Student: The target is a kinase from Bacillales: MKLGIMCGMPLSGKSTYAKMLQDQGWVRVSLDDIRLALHGEIYKAEAEPLVWESAELMVKSLLKSGHNVIVDTTNRTRERRKRWIRVAKEFGLTLKIYYVDTDYKTCKERNKPLKRLSQDVLKQIYNEFQTPTPDEGKIIKVN

The starting binder is a nanobody, numbered sequentially along its chain: DVQLQASGGGSVQAGGSLRLSCVASQNISSLKAIGWYRQVPGSQRERVALIIGVVILYAGSVEGRFTISRDNAKNSIYLQMNNLKPEDSAVYYCRALLDRIYWGQGTQVTVSS

All structures and binding outcomes here are computed predictions, not assay results.

The first round is L50->F in the binder's CDR2, where leucine rests against target L38. Does it disrupt association with the target?

Tutor: Yes, predicted association is severely disrupted, and no reliable bound arrangement emerges. The aromatic ring may be too bulky for the space beside L38. The starting design remains the parent, the one we build on.

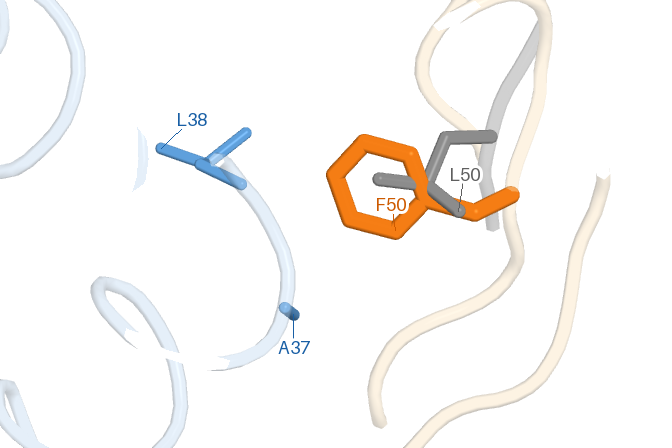
L50->F near target A37 and L38, with the old side chain gray, the new one orange and target residues blue. Dashes in these pictures mark polar contacts in a single prediction; some don't hold up in repeat predictions, and the text doesn't count them.

Student: In CDR2, I52 touches target A37, L38 and M58, while V55 touches target L57 and M58. Should I52->M and V55->L go into affinity maturation together?

Tutor: Yes; the pair is predicted to boost binding and gives the new parent. M52 meets target I34, A37 and M58, and L55 adds target S54. Elsewhere, binder R47 gains a hydrogen bond to the backbone of target L38, and binder K32 comes near the similarly charged target R28. Flexible methionine may fit this nonpolar patch better, but this round cannot separate the substitutions.

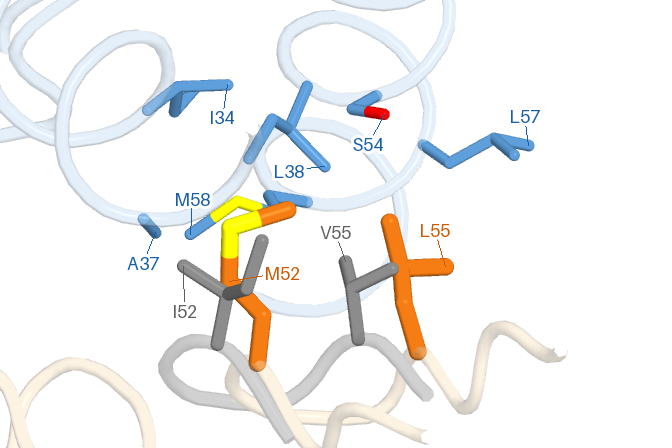
I52->M and V55->L with target I34, A37, L38, S54, L57 and M58.

Student: Binder M52 now lies against target I34, A37 and M58. Does binding get worse or better with M52->L?

Tutor: Most likely neither, as the prediction is about the same. Leucine keeps I34 and M58 but loses A37, so it seems an adequate hydrophobic stand-in. The parent keeps M52.

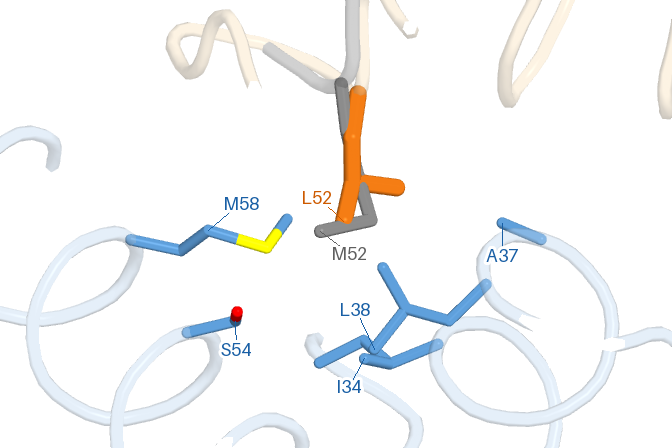
M52->L with target I34, A37, L38, S54 and M58.

Student: K32 in CDR1 sits near target R28 and packs against target D33, forming a salt bridge with it. Does K32->H disrupt association?

Tutor: Yes, modelled association suffers badly, and the binder has no dependable placement. Histidine is shorter and mostly uncharged, so it probably cannot maintain the salt bridge. K32 stays.

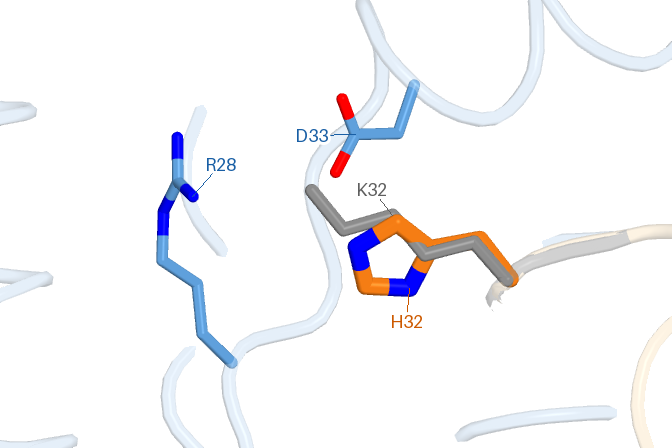
K32->H laid onto the parent's pose, with target R28 and D33.

Student: A33, also in CDR1, touches target A37. Should A33->F be carried forward?

Tutor: No; it is predicted to undermine binding greatly. No convincing complex forms, perhaps because a site suited to a methyl group has no room for a ring.

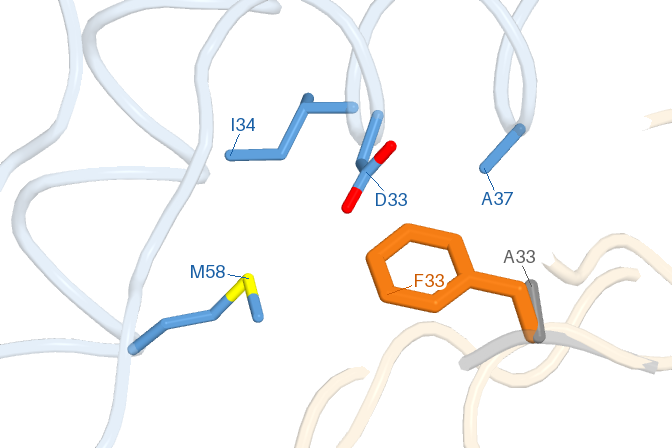
A33->F laid onto the parent's pose, with target D33, I34, A37 and M58.

Student: G53 in CDR2 makes no consistent contact with the target. Is binding worse or better with G53->L?

Tutor: Better, according to the prediction. Leucine reaches target M58, probably burying more nonpolar surface where glycine has no side chain to offer. L53 joins the parent.

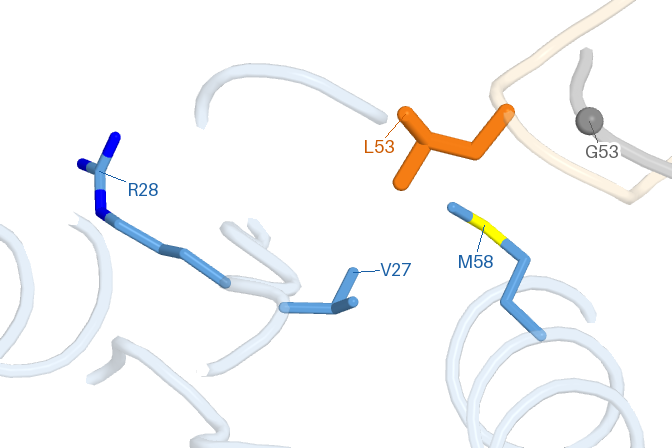
G53->L with target V27, R28 and M58.

Student: Back at binder A33, which lies against target A37, does A33->V disrupt association?

Tutor: Yes, computed association is heavily disrupted, with no trustworthy pose. Since both valine and phenylalanine fare poorly, even modest extra bulk seems too much here. Alanine stays.

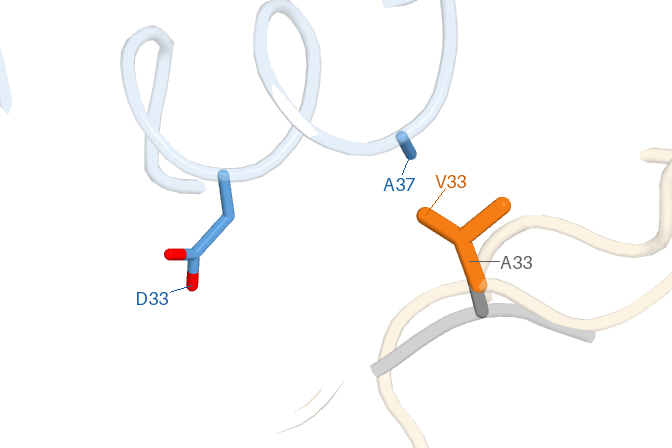
A33->V laid onto the parent's pose, with target D33 and A37.

Student: In this parent, M52 contacts target I34, A37, L38 and M58, and binder L53 also contacts M58. Should M52->I with L53->I go into affinity maturation?

Tutor: No; together they are expected to weaken binding sharply, and the binder cannot be placed reliably. Isoleucine branches at the beta carbon, next to the backbone, which may crowd this loop. Either substitution could be responsible, and the starting design does accommodate I52.

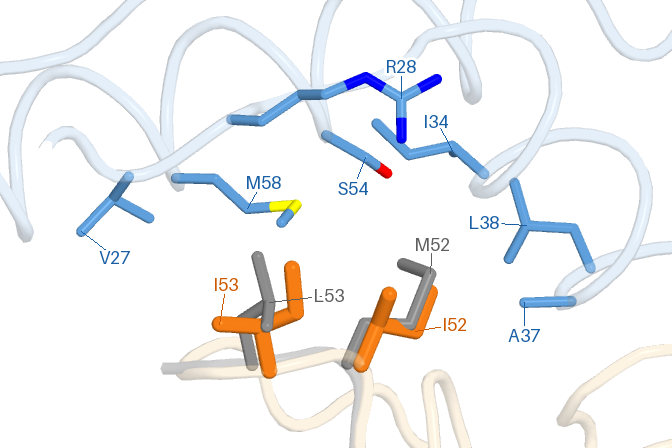
M52->I and L53->I with target residues including V27, I34, A37, L38 and M58.

Student: R95 in CDR3 hydrogen-bonds to the backbone of target L36 and A37. Can you tell me whether binding gets worse or better with R95->F?

Tutor: Worse, the prediction suggests. Phenylalanine leans on A37, but its ring cannot make those hydrogen bonds. Binder Y37 gains one to the backbone of target H39, and binder I101 meets target L36. However, binder R47 loses its bond to target L38, and binder L97 loses target A37. The gains apparently fail to cover the losses, so R95 stays.

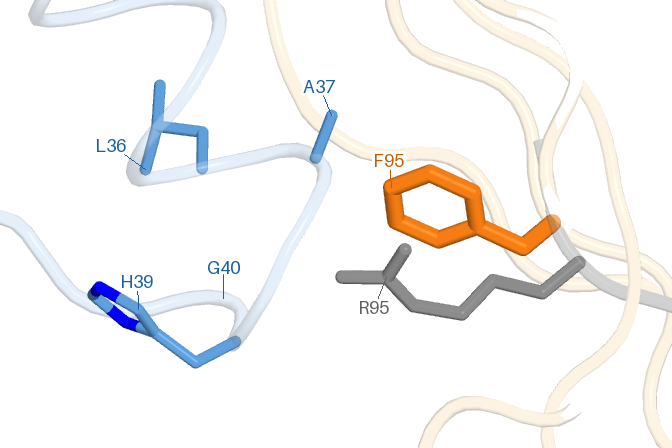
R95->F with target L36, A37, H39 and G40.

Student: Binder M52 still spans target I34, A37, L38 and M58. Does M52->V disrupt association?

Tutor: Yes, predicted association falls steeply, leaving no credible bound structure. Valine is short and beta-branched, and probably cannot fill the patch as methionine or leucine does. The parent is unchanged.

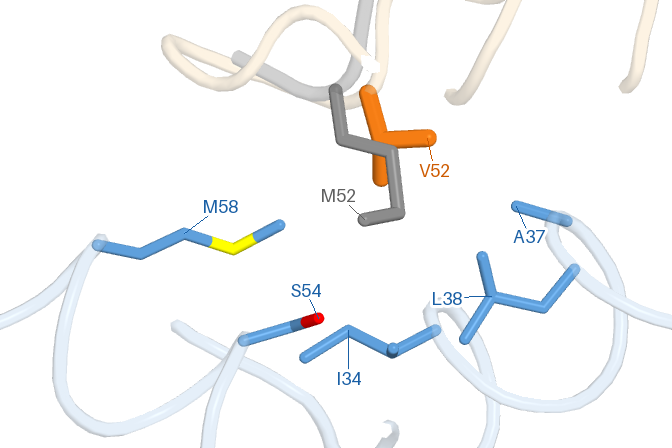
M52->V with target I34, A37, L38, S54 and M58.

Student: V54 in CDR2 rests on target L62. Should V54->G be carried forward?

Tutor: Yes; it boosts modelled binding and enters the parent. Glycine makes no lasting contact, and binder R47 loses its hydrogen bond to target L38. But binder M52 now reaches target D33, and binder L53 reaches target V29. Removing the side chain may let the loop bend so that these neighbours settle better.

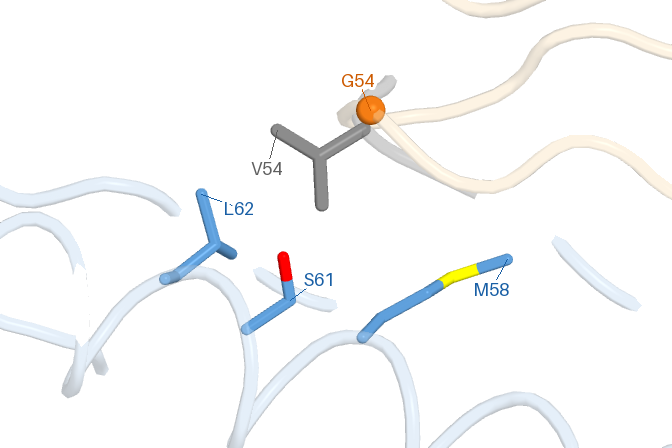
V54->G with target M58, S61 and L62.

Student: Binder K32 retains its salt bridge to target D33, yet lies close to the positive target R28. Does binding get worse or better with K32->E?

Tutor: Most likely far worse, and the prediction offers no secure pose. Glutamate could in principle attract R28, but trading a salt bridge for repulsion from D33 probably matters more. Lysine stays.

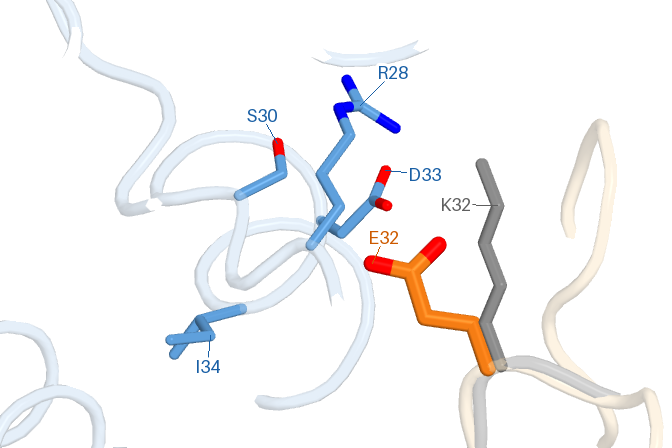
K32->E laid onto the parent's pose, with target R28, S30, D33 and I34.

Student: Binder G54 has no regular partner on the target. Does G54->I disrupt association?

Tutor: Yes, it is predicted to disrupt it severely. Isoleucine touches target S61 and L62, and binder R47 regains its bond to target L38. Meanwhile, binder M52 loses target D33 and binder L53 loses target V29. This mirrors the V54->G round, suggesting that a branched side chain here holds its neighbours away from more useful contacts. G54 stays.

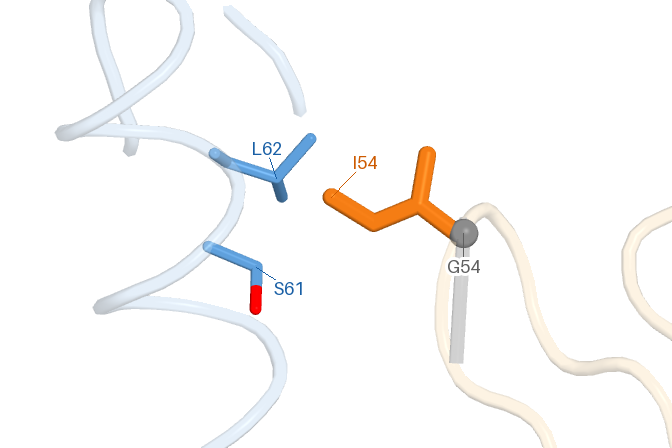
G54->I with target S61 and L62.

Student: L55 in CDR2 contacts target S54, L57 and M58. Should L55->V, which restores the starting residue, go into affinity maturation?

Tutor: Yes; it is expected to boost binding and becomes part of the parent. Valine keeps L57 and M58 and gives up S54, so the contacts do not explain the gain. It hints that M52 drives the earlier paired improvement, although the loop has since changed.

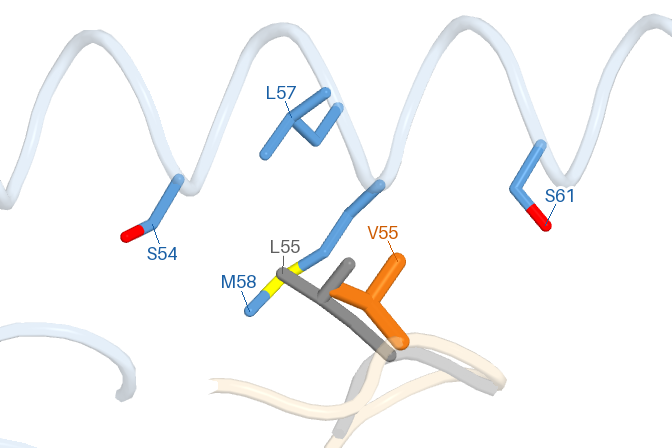
L55->V with target S54, L57, M58 and S61.

Student: Binder K32 still packs and pairs its charge with target D33, near target R28. Is binding worse or better with K32->T?

Tutor: Far worse, by the prediction. Threonine still touches D33 and removes the like-charge encounter with R28, but the salt bridge is gone. Together with histidine and glutamate, this suggests that the position needs a positive charge within reach of D33. The parent keeps K32.

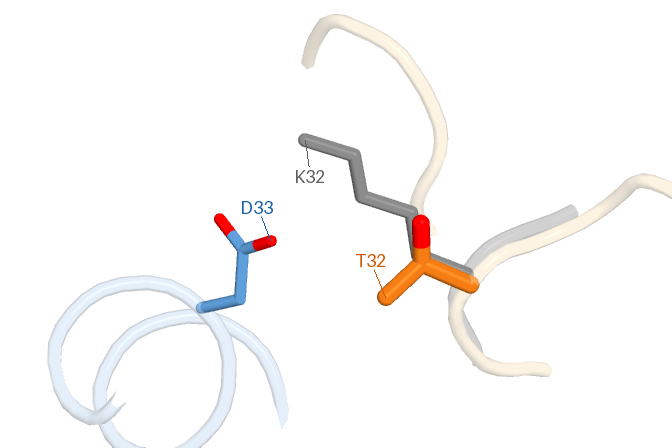
K32->T with target D33.

Student: Which design comes out best overall?

Tutor: The one carrying I52->M, G53->L and V54->G, with valine back at position 55. It is predicted to bind far better than the start, and its modelled interface is confident. Its sequence is: DVQLQASGGGSVQAGGSLRLSCVASQNISSLKAIGWYRQVPGSQRERVALIMLGVILYAGSVEGRFTISRDNAKNSIYLQMNNLKPEDSAVYYCRALLDRIYWGQGTQVTVSS

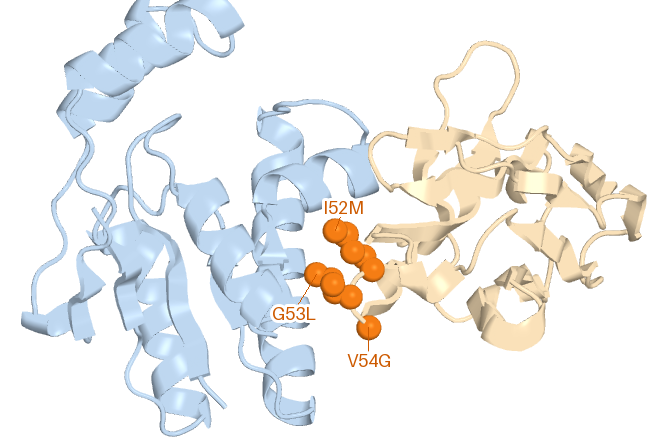
The whole final complex, with the target pale blue, the binder pale orange and side chains that differ from the start as orange spheres.

Student: What does this target want from a binder?

Tutor: The predictions favor hydrophobic packing on the target's helices, around I34, A37, L38, L57 and M58, supported by polar anchors.

In the binder's CDR2, they favor leucine at 50, methionine at 52 (leucine does about as well in an earlier parent), and leucine at 53 to meet target V29 and M58. Glycine at 54 seems to let those neighbours settle, and valine beats leucine at 55 in that setting.

The favored anchors are binder K32, for its salt bridge to target D33, and binder R95, for hydrogen bonds to the backbone of target L36 and A37. Framework Y37 and R47 and CDR3 L97 and I101 also contact that target helix, though no substitution tests them.

The predictions argue against replacing the binder's K32 with a neutral or acidic residue, enlarging A33, or putting phenylalanine at 50 or 95. They also disfavor valine at 52, isoleucines at 52 and 53 together, and a beta-branched residue at 54, even though it makes contacts of its own.